# Designing a nanobody against a YaaL family protein

The helical site on this YaaL family protein from Bacillota mixes greasy side chains with charged ones. A binder must cover nonpolar surface without stripping water from nearby charges and leaving them unpaired. All structures and binding outcomes here were computed, with no affinity measurements behind them.

Target: MVYSQFSLAEDQVVEESPAEDLGTLIEQARQEWLNAKAYFDSVDDPDLVDYAVYSVEAAERKYMYLLKKAKDGLKPAGG

Starting nanobody: QVQLVESGGGVVQPGRSLRLSCAASGSTSDILYMGWYRQAPGKQRELVASIFIPTGNTNYADSVKGRFTISRDNSKNTMYLQMNSLKPEDTAVYYCYAEGLSESPGSGPFLADYWGQGTQVTVSS

Predicted structure:
Amino acid sequence: MVYSQFSLAEDQVVEESPAEDLGTLIEQARQEWLNAKAYFDSVDDPDLVDYAVYSVEAAERKYMYLLKKAKDGLKPAGG
Amino acid sequence: QVQLVESGGGVVQPGRSLRLSCAASGSTSDILYMGWYRQAPGKQRELVASIFIPTGNTNYADSVKGRFTISRDNSKNTMYLQMNSLKPEDTAVYYCYAEGLSESPGSGPFLADYWGQGTQVTVSS
């Protein structure tokens, strides 16, 4: 599972990161979310189900955050 | 909240073209990602083409690159799949797919996905 490429610094990304554009970050986050869902679909061990659920939630929250940033950028600035 | 209706499927000979349409209605301003999936009998549903609306970035399955083109009409909430040079292996039910960030009253935003009912494309020699 490749999800550690982002810095986990939402509180550290108060400024624009110079690393990658928003579109690339969104695509990566979406793939991480899909991977987490695929893992959840494959797990049937009760001891791993909670891990799988939390993994999906974490990836989903990250993806949703990035989608919200993109959605806000669609609104005209002068509106 | 979002309804998707596909159209344009049919039976065609190899080498011919079809254009699929997907009309979106309802809370369409929430949609940020749209695409086409297909499912042949006995196979898993696979991504054919997608568009990320904020950037316009498109993505295609390798098996359709150069033959299929996804596009969107900005004013109509309608997505299209132009399918050229059709092959028998393109035979499948094609599904319109949309994904977005939706909000409920009294709660925060949530990720929602939507599927159409599918339209059959049959390419037979």

Numbering runs sequentially along each chain, rather than by an antibody scheme, and all mutations were in the binder.

Initially, in the binder's CDR1 loop, Asp30 formed a salt bridge with target Lys71, Leu32 lay against target Leu67 and Lys71, and Tyr33 hydrogen-bonded to target Arg30. In CDR2, Phe52 and Pro54 together covered target Ile26, Leu67, Ala70 and Leu74. In CDR3, Glu99 paired with target Arg30, while Leu101 and Leu111 both rested on target Met64.

1. Y33R/L101F was expected to make little difference relative to the starting design, which was kept. Binder Arg33 gained a salt bridge with target Glu27 but replaced the hydrogen bond to target Arg30 with a close approach of like charges, perhaps cancelling the gain. Binder Phe101 touched the same residues as leucine.

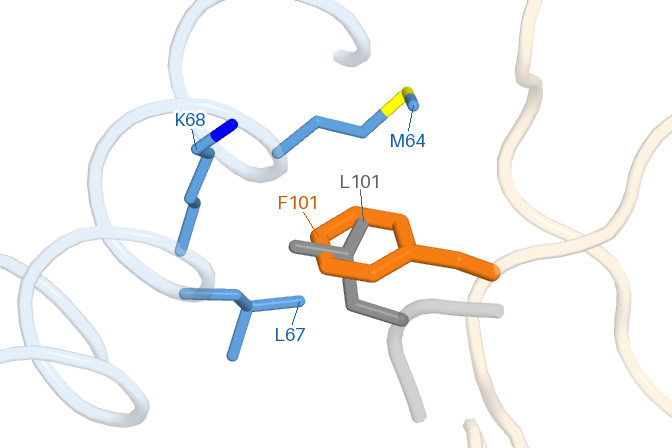
L101F is shown with the old side chain gray, the new one orange, and target Met64, Leu67 and Lys68 blue. Each close-up shows one of several predicted models, with close polar atoms joined by dashes; only those that persist from model to model count as bonds in the text.

2. T55I was expected to help greatly and was carried forward. Threonine had made no steady contact, whereas isoleucine settled against target Gly23, and binder Phe52 gained contacts with target Glu27, Arg30 and Tyr63. Glycine leaves a helix surface open, which probably suited a larger nonpolar neighbor.

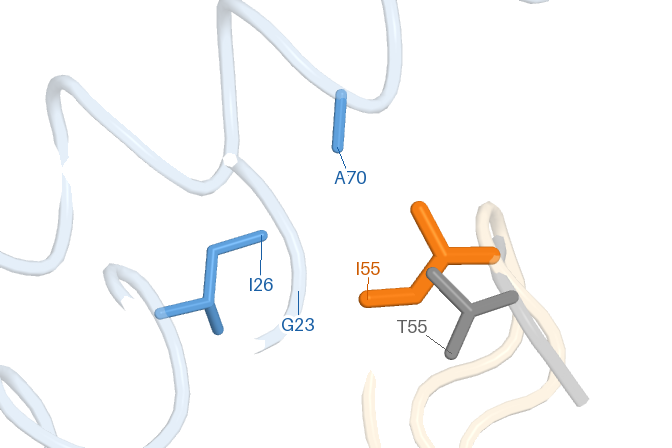
T55I is shown with target Gly23, Ile26 and Ala70.

3. Y33W/L111G was expected to hurt badly compared with the best design so far. No reliable binding arrangement emerged. Tryptophan lacked the hydroxyl available to target Arg30, and glycine could not replace leucine against target Trp33, Glu60, Tyr63 and Met64, so either mutation could have been responsible.

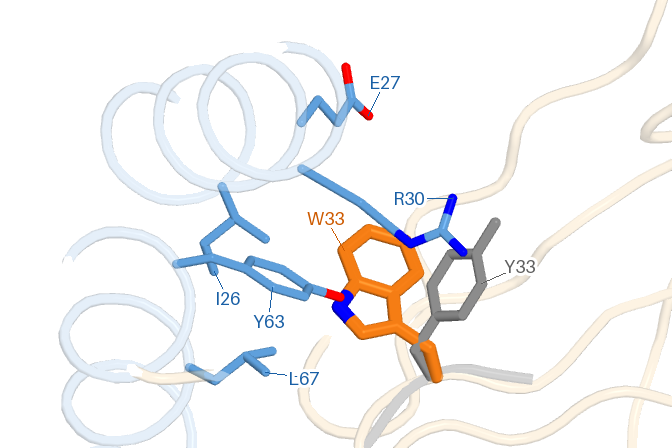
Y33W is overlaid on the earlier pose near target Glu27, Arg30 and Tyr63.

4. Y33Q/E99L was expected to hurt severely, and the binder could not be placed with confidence. Both of target Arg30's polar partners changed at once. Leucine could supply neither glutamate's salt bridge nor its hydrogen bond to target Tyr63, a plausible part of the cost.

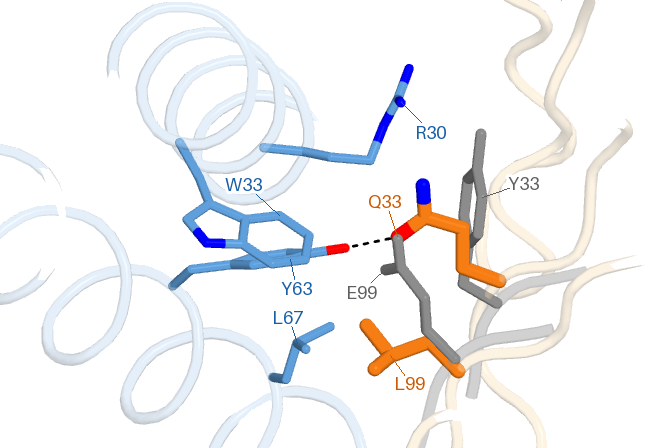
Y33Q/E99L appears beside target Arg30, Trp33 and Tyr63.

5. Together, E99L/L101F was expected to hurt greatly. The modelled complex was too uncertain to read contacts from. Since binder Phe101 had been tolerated in the first variant, suspicion fell on removing the charge opposite target Arg30, though that mutation was not isolated.

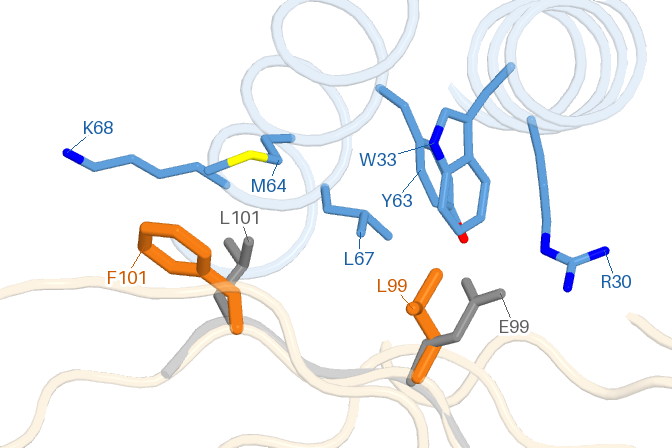
E99L/L101F is superimposed on the earlier pose with target Arg30, Tyr63 and Met64.

6. L32Y/Y33R was expected to hurt sharply, leaving no dependable placement. Tyrosine may have crowded the space that leucine occupied beside target Leu67 and Lys71. Binder Arg33 also risked repelling target Arg30, although the first variant had accommodated it.

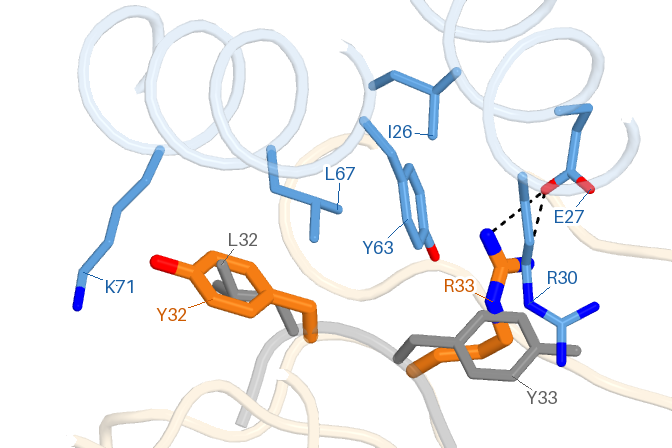
L32Y/Y33R is drawn with target Arg30, Leu67 and Lys71.

7. On its own, L111Y was expected to hurt a great deal. Tyrosine kept leucine's contacts with target Trp33 and Met64 but lost those with Glu60 and Tyr63. A rigid, flat ring apparently fitted this surface less well than an aliphatic chain.

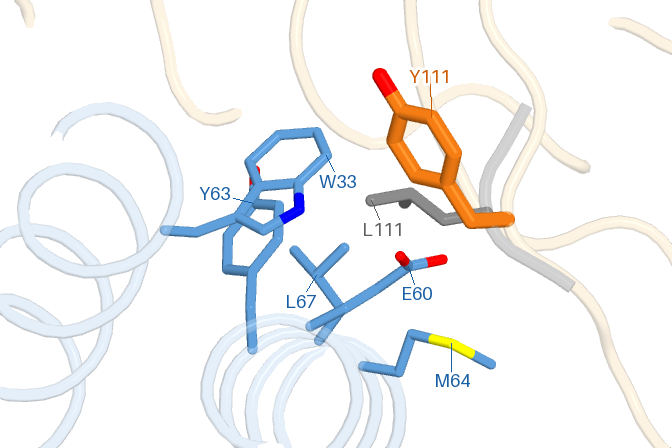
L111Y appears among target Trp33, Glu60, Tyr63 and Met64.

8. E99D/L101I was expected to hurt. Aspartate kept the hydrogen bond to target Tyr63 but lost the salt bridge to target Arg30, and the binder shifted. Isoleucine retained leucine's partners, suggesting that the shorter acid was the problem: it had the charge without the reach.

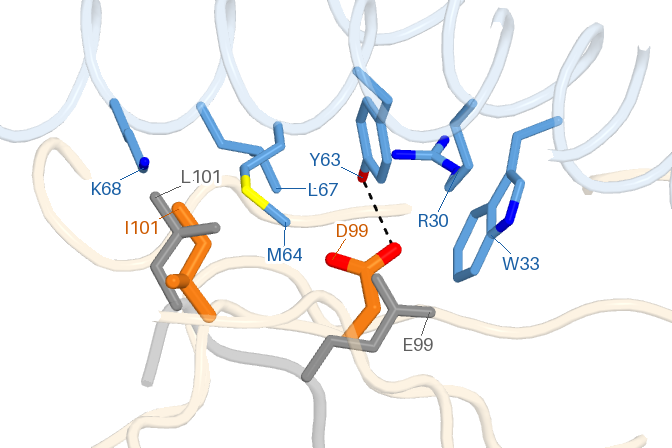
E99D/L101I is shown with target Arg30, Tyr63, Met64 and Leu67.

9. D30E/L32Y was expected to hurt heavily, and no trustworthy complex resulted. Binder Asp30 had only grazed target Lys71 in the best design so far, while binder Leu32 sat against target Leu67 and Lys71. The tyrosine, shared with variant 6, seemed the likelier cause.

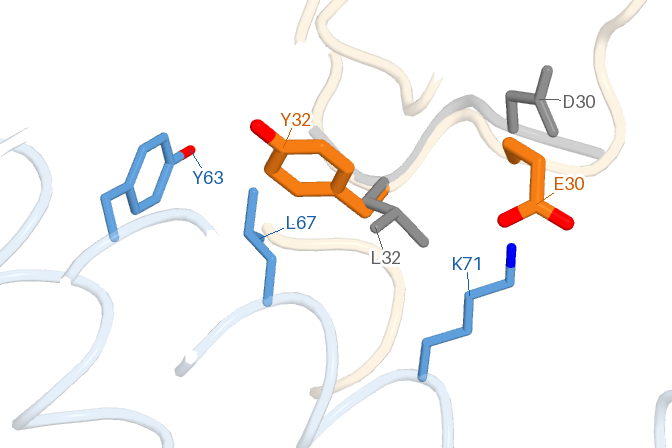
D30E/L32Y is laid onto the earlier pose beside target Tyr63, Leu67 and Lys71.

10. L101F/F110Y was expected to help, and both mutations joined T55I. Like leucine, binder Phe101 covered target Met64, Leu67 and Lys68. Binder Tyr110 brushed target Glu60 as well as Met64, and the backbone of binder Leu111 gained a hydrogen bond to that glutamate. Broader packing or the new bond could have contributed, but neither mutation could be credited alone.

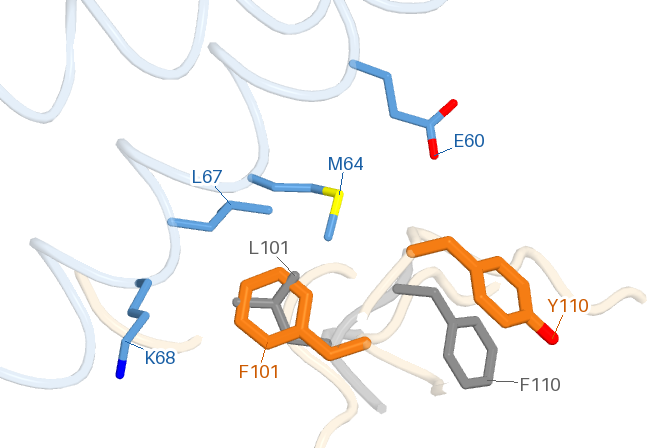
L101F/F110Y appears with target Glu60, Met64, Leu67 and Lys68.

11. F52R was expected to hurt drastically, with the binder's position left unresolved. Phenylalanine had nestled among target Ile26, Glu27, Arg30 and Tyr63. Arginine probably sacrificed that ring packing while bringing a positive charge near target Arg30.

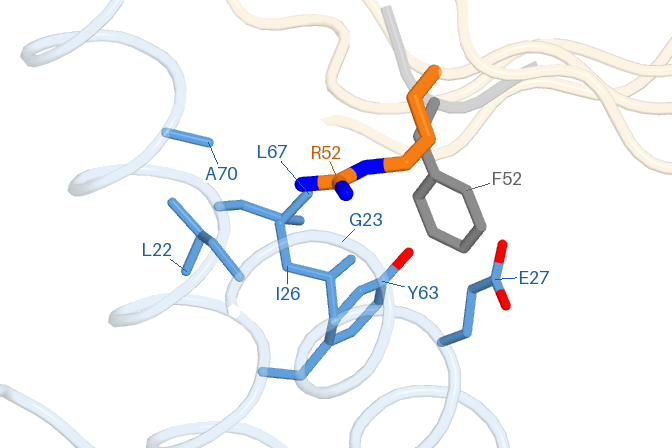
F52R is overlaid on the earlier pose among target Ile26, Glu27 and Tyr63.

12. N59R/F101N was expected to hurt badly. Binder Arg59 turned a glancing contact with target Glu27 into a salt bridge, but binder Asn101 merely skimmed target Met64 and lost Leu67 and Lys68. The bridge to target Lys71 also disappeared. The new ion pair seemingly could not offset these losses.

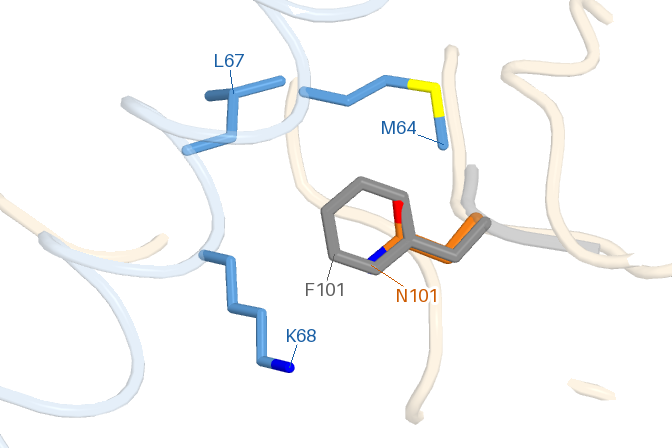
F101N is drawn beside target Met64, Leu67 and Lys68.

13. As a single mutation, F101R was expected to hurt. Arginine held on to target Met64 but gave up Leu67 and Lys68. A nonpolar ring can lie along lysine's hydrocarbon stem, whereas arginine may have been repelled by its charged tip.

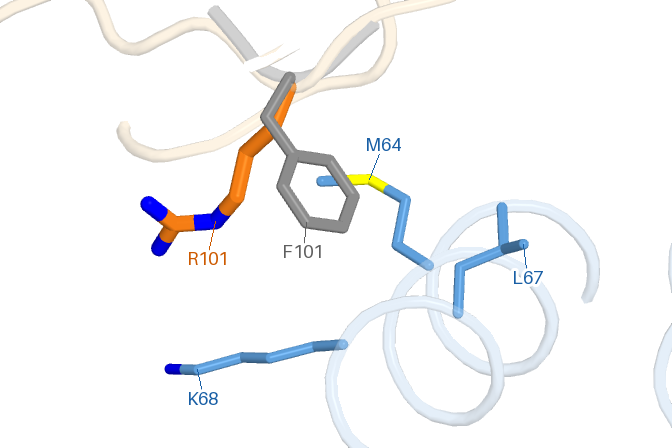
F101R is shown near target Met64, Leu67 and Lys68.

14. L32F was expected to hurt severely. The ring kept target Leu67 but exchanged Lys71 for Tyr63, and binder Ile55 lost target Gly23 and Ile26. Extra bulk seemed to disturb packing in another loop, consistent with both tyrosine variants at this position.

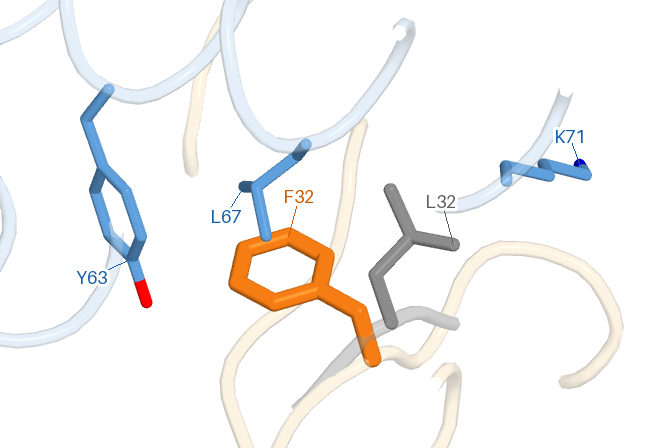
L32F appears with target Tyr63, Leu67 and Lys71.

15. P109E/L111Y was expected to hurt. Binder Glu109 traded a backbone hydrogen bond to target Arg61 for a salt bridge with target Lys68. Binder Tyr111 lost target Tyr63, Met64 and the backbone bond to Glu60, echoing its apparently poor fit in variant 7.

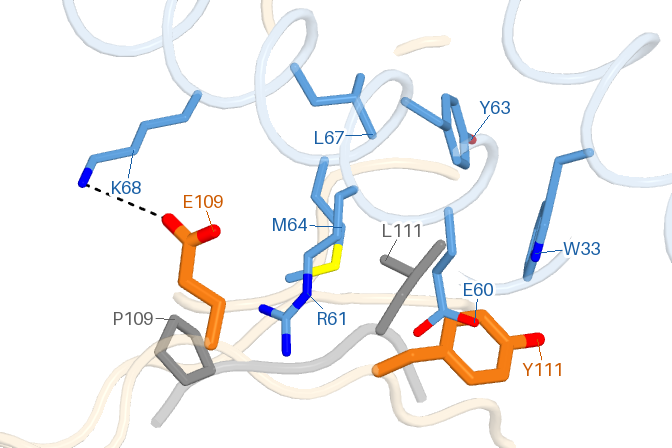
P109E/L111Y is drawn with target Trp33, Glu60, Arg61 and Lys68.

16. In combination, F52L/I55S was expected to hurt. Of phenylalanine's partners, leucine retained only target Ile26. Serine scarcely reached target Gly23, where isoleucine had covered both Gly23 and Ile26. The smaller side chains probably left this patch underfilled.

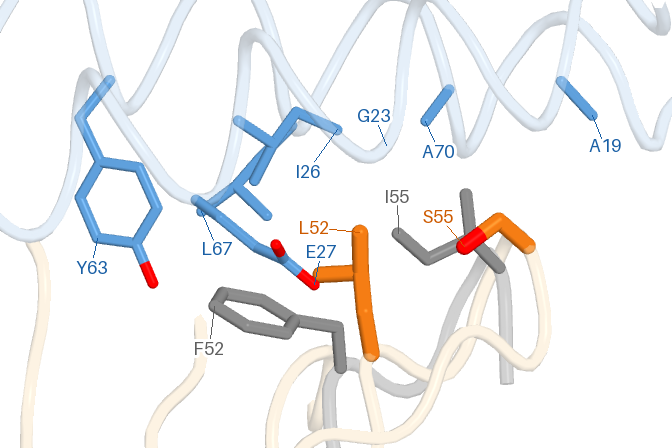
F52L/I55S is shown beside target Gly23, Ile26, Glu27 and Tyr63.

17. L32D was expected to hurt greatly. Aspartate still touched target Leu67 and Lys71 and formed a salt bridge with the lysine, but binder Asp30 lost its own. The ion pair had merely moved, likely at the price of dehydrating a charge beside the target's leucine.

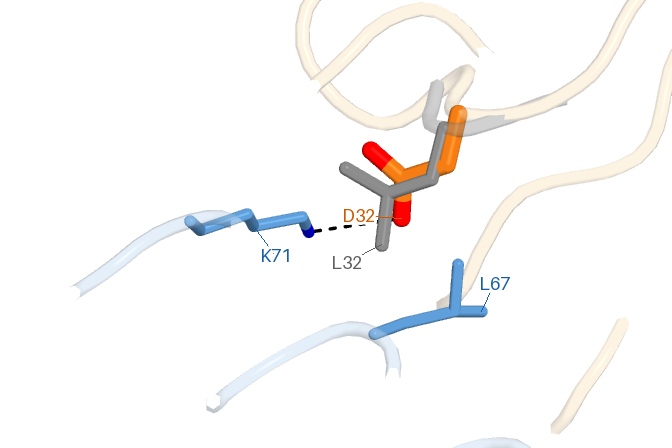
L32D appears next to target Leu67 and Lys71.

18. L32R/Y97V was expected to hurt sharply and yielded no convincing arrangement. Binder Tyr97 had made only marginal contact with target Arg30 and Trp33. Replacing leucine with a long, positive side chain beside target Lys71 was the more plausible, though unproven, cause.

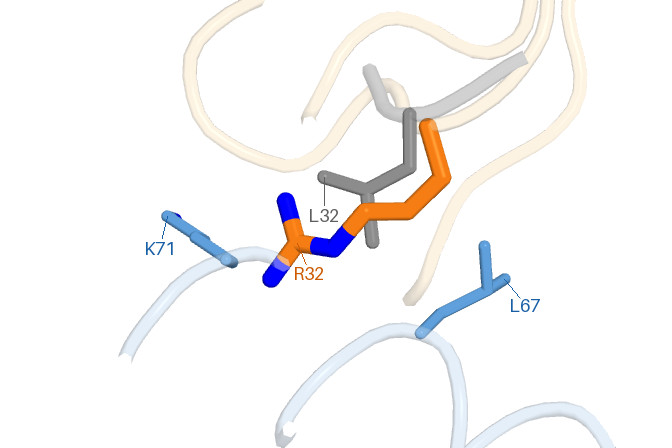
L32R is superimposed on the earlier pose near target Leu67 and Lys71.

19. P54A/L111M was expected to help, and both mutations were kept. Alanine retained proline's contact with target Ala70 but not Lys71. Methionine preserved leucine's contacts with target Trp33, Glu60, Tyr63 and Met64, including the backbone hydrogen bond. Added flexibility at either position may have eased the fit, but the contacts did not explain the gain.

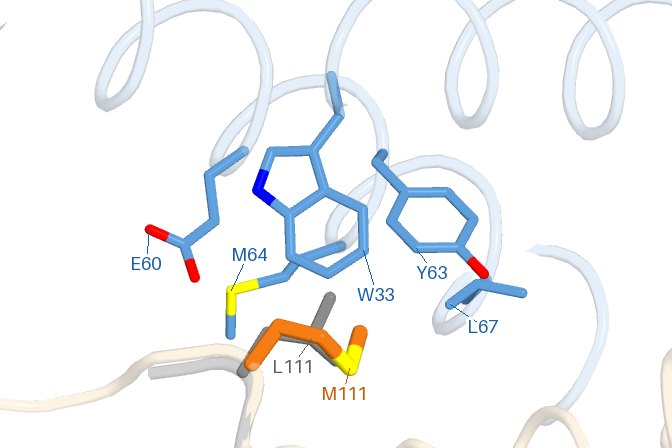
L111M is shown among target Trp33, Glu60, Tyr63 and Met64.

The best design overall carried P54A/T55I/L101F/F110Y/L111M and was predicted to be a far better binder than the starting nanobody.

Final sequence: QVQLVESGGGVVQPGRSLRLSCAASGSTSDILYMGWYRQAPGKQRELVASIFIAIGNTNYADSVKGRFTISRDNSKNTMYLQMNSLKPEDTAVYYCYAEGFSESPGSGPYMADYWGQGTQVTVSS

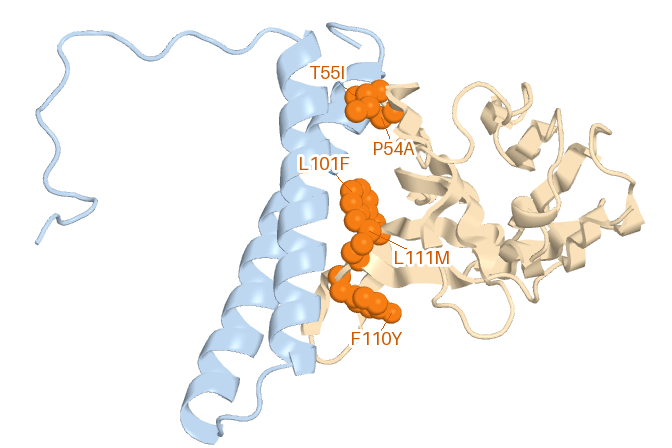
The final complex is shown with the target pale blue, the binder pale orange and the mutated side chains as orange spheres.

For this target, the predictions favored nonpolar side chains matched in size to each patch. On the binder, that meant Leu32 against target Leu67 and Lys71, Phe52 against target Ile26 and Tyr63, and Ile55 over target Gly23, the only gain traced to a single mutation. Binder position 101 suited phenylalanine or leucine along target Met64, Leu67 and Lys68, while position 111 suited methionine or leucine beside target Trp33. Binder Ala54 and Tyr110 were favored only as members of pairs.

The favored designs also kept binder Tyr33 and the full-length Glu99 as partners for target Arg30, although neither was mutated alone. The predictions argued against rings or charges at binder position 32, tyrosine at 111, arginine at 52, polar or charged side chains at 101, and shrinking 52 and 55 together. They also discouraged trading existing packing or polar bonds for a new salt bridge.